The target is an actinomycete protein containing an Activator of Hsp90 ATPase homologue 1/2-like C-terminal domain.

Target sequence: MSDQIPSEAPEATMDTAVRVSRQVSHPIDDVWKVLLTDEGTEALLGPGGKLGTKGQGWQADDGTHGVTRSFHAKEQIRFSWHRDQDAPATIVDLELAPVDDNTTKLEIVHDKLPVDADREWLSDRWTKALDRIADDAL

The binder is a nanobody, numbered sequentially along its chain, and it starts as: EVQLVESGGGVVQPGGSLRLSCVASRIFTDDTFIAWYRQTPGNQRDWLATIYSGGNIFYADSVKGRFTVSRDNAKNTVYLQMNSLRPEDTALYYCRDLLGQYWGQGTLVTVSS

The predicted pose of the binder on its target:
């Protein structure tokens, strides 16, 4: 009998996205309602950042900006994200899923990142965004 | 990706006005967001303004109040109206699809007496 140690296959599973998540003790309907407000989207995007409706642009005070791409009720909000006015577009999905009747999971998936993106800074930024949604807007 | 052609540059005296055009190769869609930039020799491009498909517009502080962006969907054109021009507005002006990667040749604006 031989045990085979599984080998790492990093190139076939390379993650091009930053992913953060948080559970909140609120029903999904309540979370969704907050995410449709200026206060909720400012918590998401930072000061000055408000998603508006599909096709509307937003600019946060720190110079980040983007375009609101889509809303899928109680499932997903998608927007483009640029680090500054010269930076290429990236894509952010805010995904919602019920954990139970009174608990919702929020997940941010920031995709299309350039290879040299500061993933730790982005992970910290989105973790803080979820914290603001949970602690301040809900 | 939509191709964009800038035009309307020229020579103008300080205090004058000029309107630049940014003509697209195809109809604007929900994914078309147009930004204006300018560049002087030896410097990086400076962002000036962006018009989003939803119609809202953001301006750099340096041009707010003097420059106005507008869009004519029927002509696939975005305009940059420049008023109260100053010698420091002398530059090569570009428009770009914000979600694209390509730069055109630009249109030259010279503000001099």
């Amino acid at each position: 009998m031989s045990d085979q140690i599984p080998s790492e296959a990093p190139e076939a599973t390379m993650d091009t996205a930053v992913r953060v998540s948080r559970q909140v003790s609120h029903p999904i309907d309540d979370v969704w309602k907050v995410l449709l407000t200026d206060e909720g989207t400012e918590a998401l995007l930072g000061p000055g950042g408000k998603l508006g409706t599909k096709g509307q642009g937003w600019q946060a005070d720190d110079g980040t900006h983007g375009v609101t791409r889509s809303f899928h009720a109680k499932e997903q909000i998608r927007f483009s994200w640029h680090r500054d006015q010269d930076a290429p577009a990236t894509i952010v999905d805010l995904e919602l899923a019920p954990v139970d009747d009174n608990t919702t999971k929020l997940e941010i998936v920031h995709d299309k990142l350039p290879v040299d993106a500061d993933r730790e800074w982005l992970s910290d930024r989105w973790t803080k965004a979820l914290d603001r949604i949970a602690d301040d807007a809900l | 990706e939509v191709q964009l052609v800038e035009s309307g540059g020229g020579v103008v005296q300080p205090g004058g006005s000029l309107r630049l055009s940014c003509v697209a190769s195809r109809i604007f869609t929900d994914d078309t967001f147009i930004a204006w930039y300018r560049q002087t020799p030896g410097n990086q491009r400076d962002w000036l303004a962006t018009i989003y498909s939803g119609g809202n517009i953001f301006y750099a502080d340096s041009v707010k109040g003097r420059f106005t962006v507008s869009r004519d969907n029927a002509k696939n054109t975005v305009y940059l109206q420049m008023n109260s021009l100053r010698p420091e507005d002398t530059a090569l002006y570009y428009c770009r699809d914000l979600l694209g990667q390509y730069w055109g040749q630009g249109t030259l604006v010279t503000v001099s007496s």

The site spans the target's strand residues Gly55 to Gln59, His65 to Arg69, Ser80 and His82, with adjoining loops that include Lys54, Gln85 and Pro88. All structures and outcomes here are computed, and none has been tested by experiment.

At the start, the binder's CDR1 forms salt bridges from Asp30 and Asp31 to the target's Lys54 and Arg69. CDR2 lies along target residues 55 to 59, the framework's Tyr37 and Trp47 hold the target's Gln85, and Leu98 of CDR3 rests against the target's His65 and His82. Each step is compared with the best design so far, and replacements always refer to the binder.

The first step is L99E, in CDR3, and the predicted effect is positive. Leu99 only grazes the target's Arg69, Ser80, His82 and Ala89, whereas glutamate forms a salt bridge with Arg69. A charge probably suits this polar patch better than a hydrocarbon. The binder's Tyr52 also gains a hydrogen bond to the target's His65, and Trp47 meets Gln59, although Leu98 loosens from both histidines. Glu99 is carried forward.

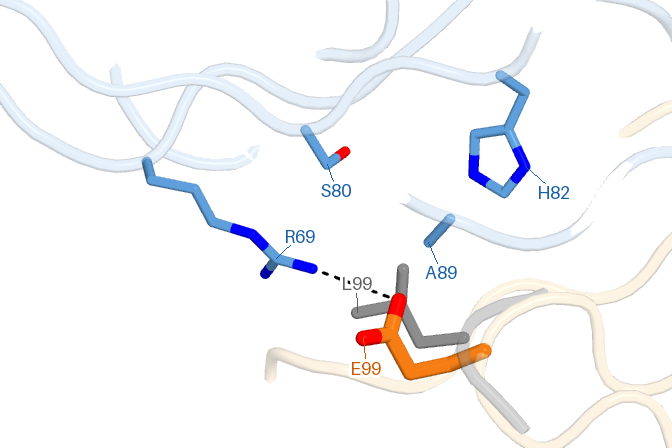
L99E beside the target's Arg69, Ser80, His82 and Ala89, with the old side chain gray, the new one orange and target residues blue. Dashes in these pictures mark polar contacts in a single prediction; the description keeps to bonds found in a majority of the models.

With N56T, in CDR2, predicted binding is much weaker. Asn56 packs against the target's Gly57 and hydrogen-bonds to its backbone, while the threonine variant has no reliable pose. Threonine is also polar, but it is shorter and branched, so it may be unable to reproduce the amide's geometry. Asn56 stays.

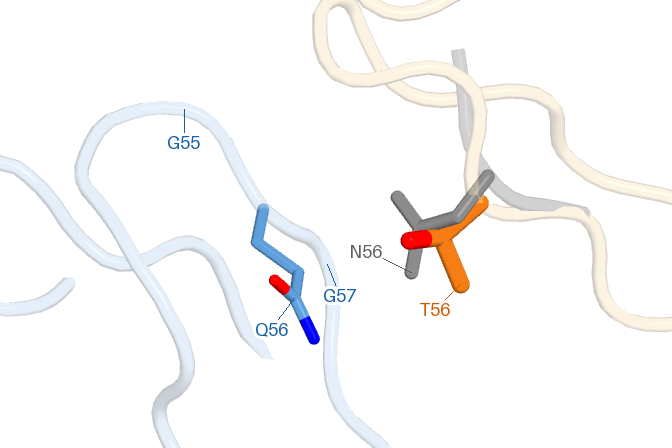
N56T with the target's Gly55, Gln56 and Gly57.

F58Y, also in CDR2, is predicted to bind far more weakly. Phe58 lies across the target's Gly57, Trp58 and Gln59, and adding a single hydroxyl leaves the model unsure where the binder sits. The hydroxyl may lack room or a partner, so the replacement is dropped.

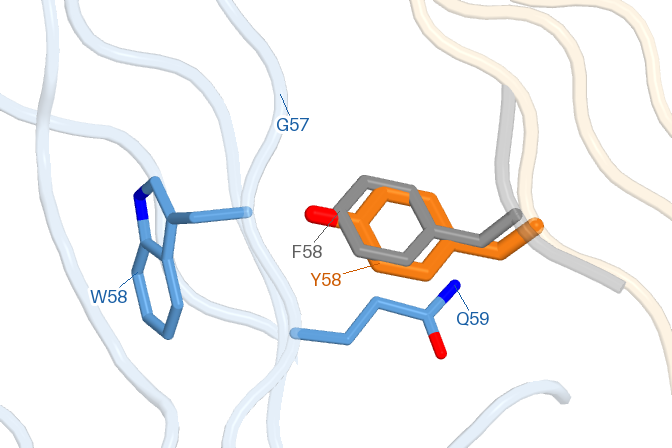
F58Y with the target's Gly57, Trp58 and Gln59.

For S53N+F58Q+L98N, the predicted effect is strongly negative. Before the change, Ser53 hydrogen-bonds to the backbone of the target's Gly55, Phe58 covers its strand, and Leu98 lightly touches His65 and His82. With amides at all three positions, no dependable complex emerges. The blame cannot be apportioned, and none is kept.

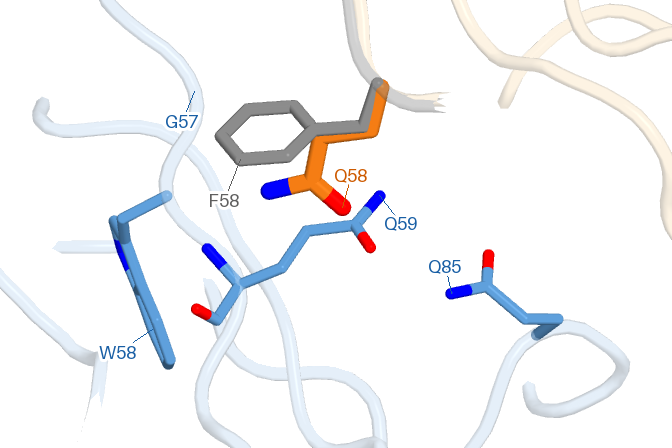
F58Q, laid onto the earlier design's pose, with the target's Gly57, Trp58, Gln59 and Gln85.

F33N+S53Y+F58G gives weaker predicted binding. In CDR1, Asn33 keeps the phenylalanine's contact with the target's Val67 but loses His82. Tyr53 merely brushes Gly55 where serine made a hydrogen bond, and Gly58 makes no lasting contact. The binder's Tyr52 also loses its bonds to Gln59 and His65. Gains at Asp30, Leu98 and Glu99 apparently fail to compensate, and the set is discarded.

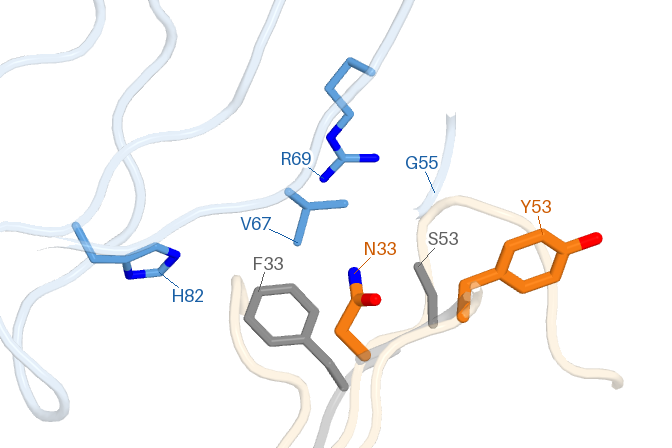
F33N and S53Y with the target's Gly55, Val67, Arg69 and His82.

Next comes Y52F, in CDR2, and predicted binding falls sharply. Tyr52 packs against the target's Gly57 and Val67 and hydrogen-bonds to Gln59 and His65. Phenylalanine retains the ring but yields no trustworthy pose, which suggests that the hydroxyl helps position the loop. Tyr52 stays.

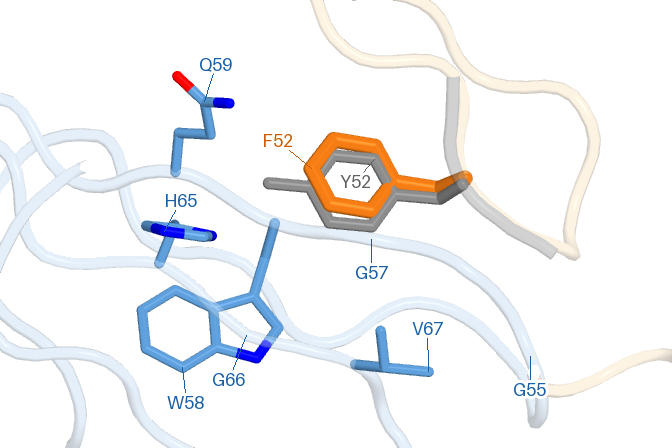
Y52F, laid onto the earlier design's pose, with target residues including Gly57, Gln59, His65 and Val67.

The F58V variant is predicted to bind more weakly, and its placement is uncertain. Valine is nonpolar like phenylalanine, but may be too short to cover the target's Gly57 to Gln59. It is not adopted.

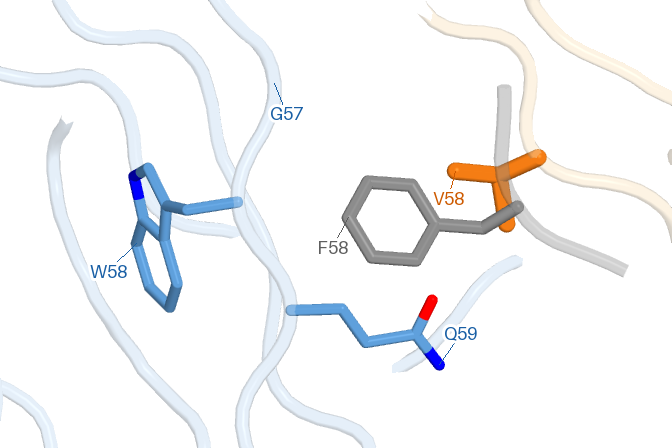
F58V with the target's Gly57, Trp58 and Gln59.

Q101D, in CDR3, has a strongly negative predicted effect. Gln101 rests against the target's Pro88, while the aspartate variant cannot be placed with confidence. A short, charged side chain may be a poor neighbor for proline, though one contact hardly explains so large a loss. Gln101 remains.

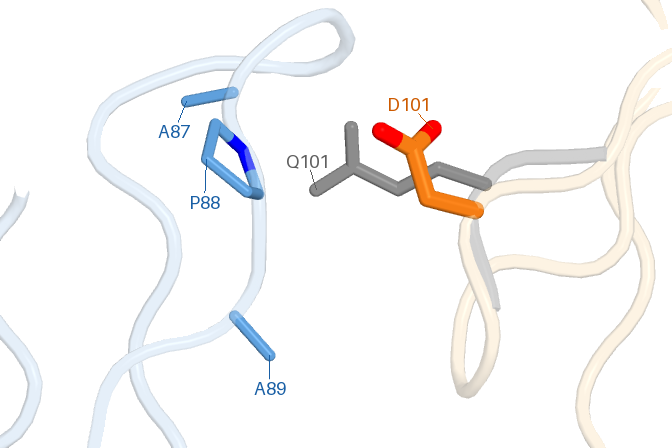
Q101D with the target's Ala87, Pro88 and Ala89.

With F58G alone, predicted binding is much weaker. Removing the side chain takes away its packing on the target's Gly57 to Gln59, and no convincing pose remains. The same replacement cost less alongside F33N+S53Y, a reminder that effects need not add up. It is set aside.

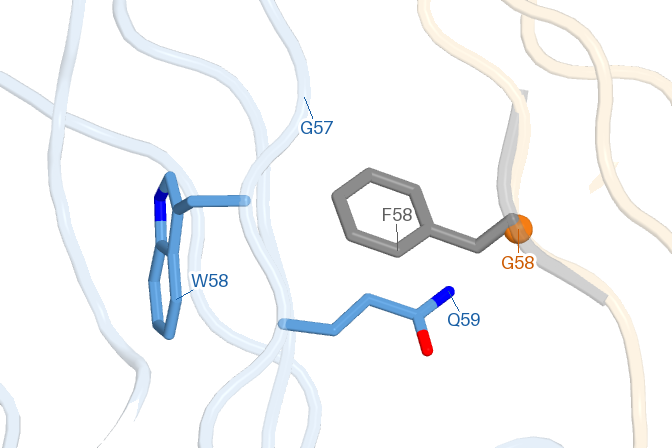
F58G, laid onto the earlier design's pose, with the target's Gly57, Trp58 and Gln59.

S53P, in CDR2, is predicted to bind more tightly. Serine's hydrogen bond to the target's Gly55 backbone gives way to proline packing against Val67. The compact, nonpolar ring suits a valine neighbor and may also stiffen the loop in a useful shape. Pro53 joins Glu99 in the best design so far.

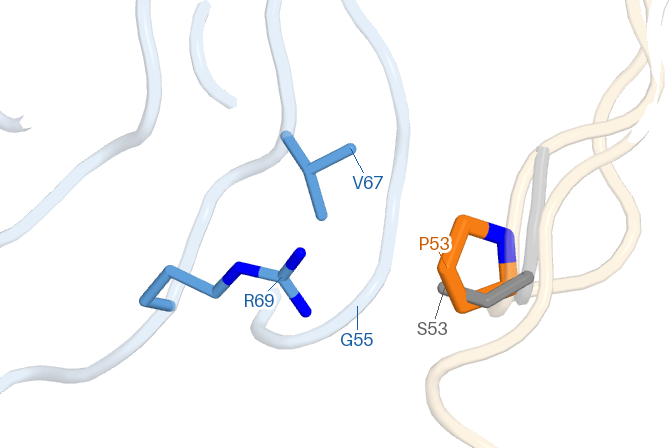
S53P with the target's Gly55, Val67 and Arg69.

For F58T, the predicted effect is strongly negative. Phenylalanine's contacts with the target's Gly57 to Gln59 give way to an unresolved pose. Threonine has roughly valine's shape and adds polarity, so it probably offers too little nonpolar surface. It is not retained.

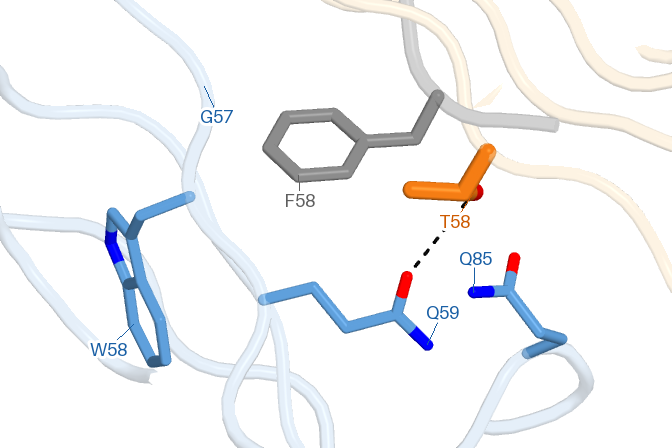
F58T with the target's Gly57, Trp58, Gln59 and Gln85.

F58N makes predicted binding far weaker. Asparagine only skims the target's Gln59, losing the ring's packing along the strand, and the binder's Tyr52 loses its hydrogen bond to Gln59. A small amide seems a poor substitute for nonpolar contact, and the design is left unchanged.

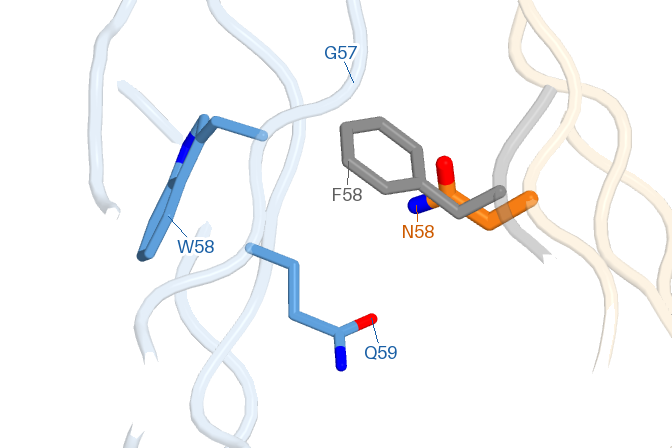
F58N with the target's Gly57, Trp58 and Gln59.

With F33T+G54L+F58L, predicted binding is stronger. Thr33 has little of phenylalanine's contact with the target's Val67. Leu54 keeps glycine's backbone hydrogen bond to Gly55 and adds packing against Gly55 and Gln56, while Leu58 packs on Gln59 alone. Elsewhere, the binder's Asp30 gains a salt bridge to Lys54, and Thr50 and Tyr52 bond to Gln85, although Tyr52 releases Gln59.

The new surface at position 54 may help, and leucine may have enough nonpolar reach to stand in at 58. No replacement can be credited separately, and all three are carried forward.

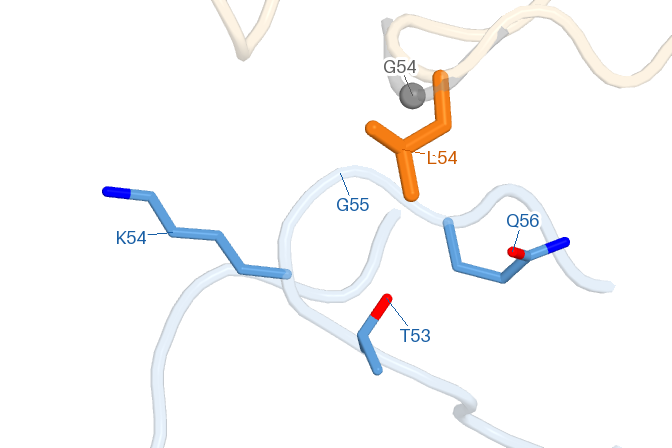
G54L with the target's Thr53, Lys54, Gly55 and Gln56.

The predicted effect of D31F, in CDR1, is positive. By now Asp31 has only a faint contact with the target's Arg69, whereas phenylalanine packs against both Lys54 and Arg69. These long, positively charged side chains offer hydrocarbon stretches on which a ring can rest. The binder's Asp30 also packs against Lys54, though Leu54 loses its backbone bond to Gly55. Phe31 is kept.

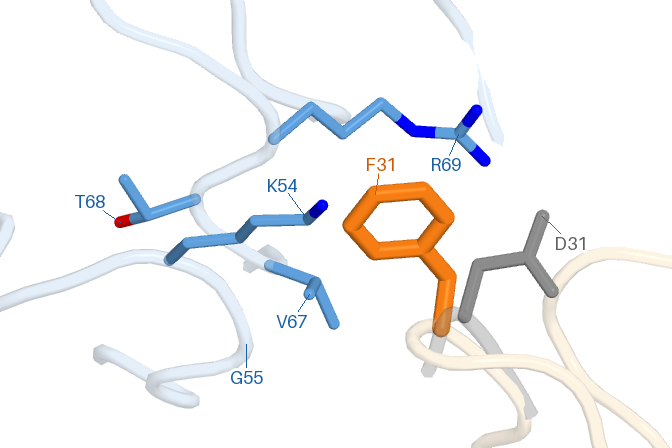
D31F with target residues including Lys54, Val67 and Arg69.

F31E is predicted to bind more weakly. Glutamate packs against the target's Arg69 and forms a salt bridge with it, and the binder's Leu54 regains its backbone bond. However, both position 31 and Asp30 lose their packing on Lys54. Covering the two basic residues seems more useful than another charge pair, perhaps because Glu99 already engages Arg69. Phe31 stays.

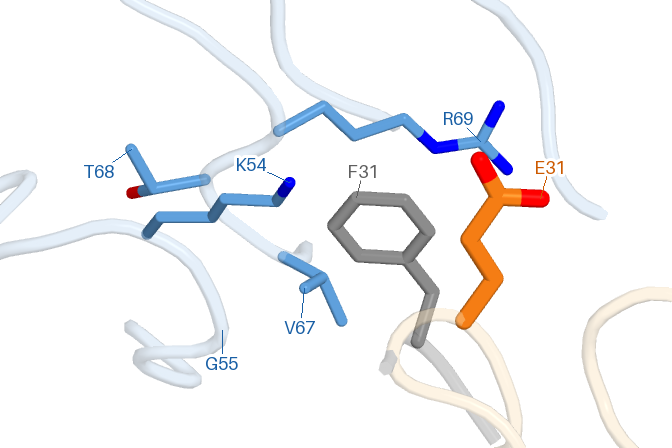
F31E with target residues including Lys54, Val67 and Arg69.

With Y52H, predicted binding is far weaker. Tyr52 lies on the target's Gly57 and Val67 while bonding to His65, and the histidine variant finds no credible pose. Together with Y52F, this suggests that the position needs both tyrosine's reach and its hydroxyl. Tyrosine is retained.

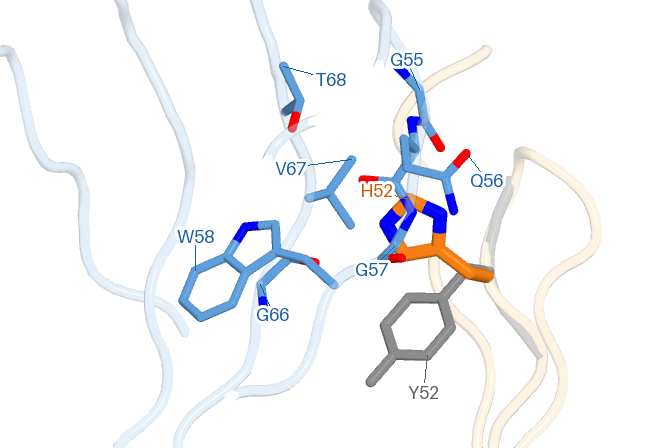
Y52H, laid onto the earlier design's pose, with target residues including Gly57 and Val67.

L54D+L98N+Q101Y has a strongly negative predicted effect. Locally it looks reasonable: Asp54 keeps the packing on the target's Gly55 and Gln56 and adds a backbone bond to Gly55, Asn98 makes a backbone bond with Ala89, and Tyr101 packs more closely on Pro88. Yet the binder's salt bridges from Asp30 to Lys54 and from Glu99 to Arg69 both disappear. These losses plausibly outweigh the gains, although the responsible replacement is unknown. None is adopted.

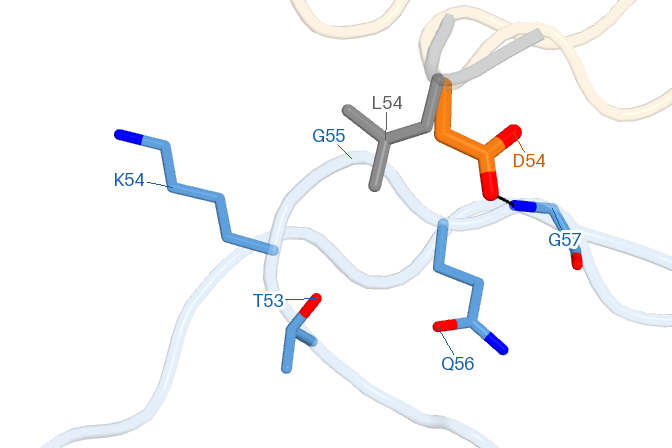
L54D with the target's Thr53 to Gly57.

Y52F+P53I+N56A is predicted to bind much more weakly. It removes Tyr52's hydroxyl, the Pro53 ring that lies against the target's Gly55 and Val67, and the Asn56 amide that bonds to Gln56 and Gly57. The resulting pose is unreliable. Y52F was damaging by itself earlier, so little can be concluded about the other two, and all are dropped.

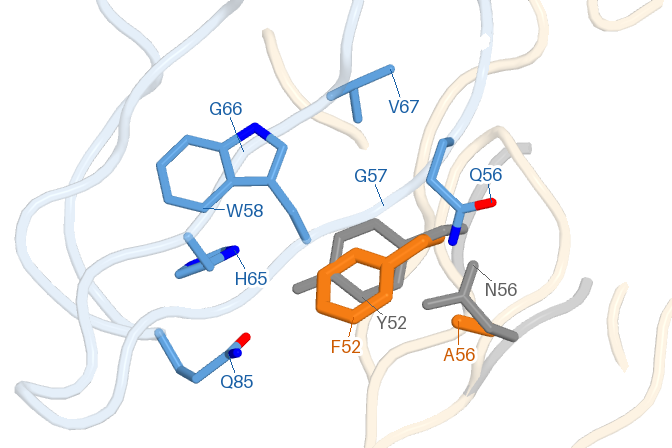
Y52F and N56A, laid onto the earlier design's pose, with target residues including Gln56, Gly57, His65 and Val67.

The best design overall carries D31F+F33T+S53P+G54L+F58L+L99E. It is predicted to bind much more tightly than the starting nanobody, with a confidently modelled interface.

Final sequence: EVQLVESGGGVVQPGGSLRLSCVASRIFTDFTTIAWYRQTPGNQRDWLATIYPLGNILYADSVKGRFTVSRDNAKNTVYLQMNSLRPEDTALYYCRDLEGQYWGQGTLVTVSS

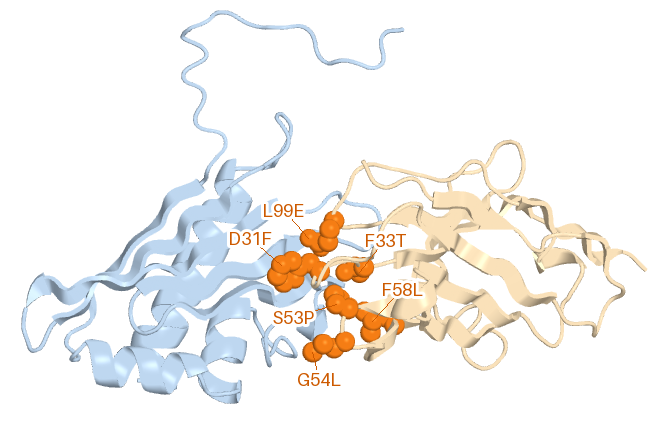
The final complex, with the target pale blue, the binder pale orange and side chains that differ from the start as orange spheres.

The predictions favor a binder whose CDR2 fits closely along the target's strands. Tyr52 supplies a ring for the target's Gly57 and Val67 and a hydroxyl for His65, Pro53 packs against Gly55 and Val67, and Asn56 offers an amide to Gln56 and the Gly57 backbone. Position 58 appears to need a sizeable, wholly nonpolar side chain against Gln59, either phenylalanine or leucine. Leucine at 54 covers Gly55 and Gln56, though it and Leu58 are supported only in combination.

Around the target's Lys54 and Arg69, the predictions favor acids at binder positions 30 and 99 and an aromatic ring at 31. Glu99 also bonds to the target's Ser80 and His82. The binder's Tyr37, Trp47 and Thr50 hold Gln85, and Arg96 bonds to the Asp86 backbone, but these positions were never varied.

The predictions argue against phenylalanine or histidine at 52, threonine at 56, small or polar residues and tyrosine at 58, acids in place of Phe31 or Gln101, and combinations that gain local contacts at the cost of the two salt bridges.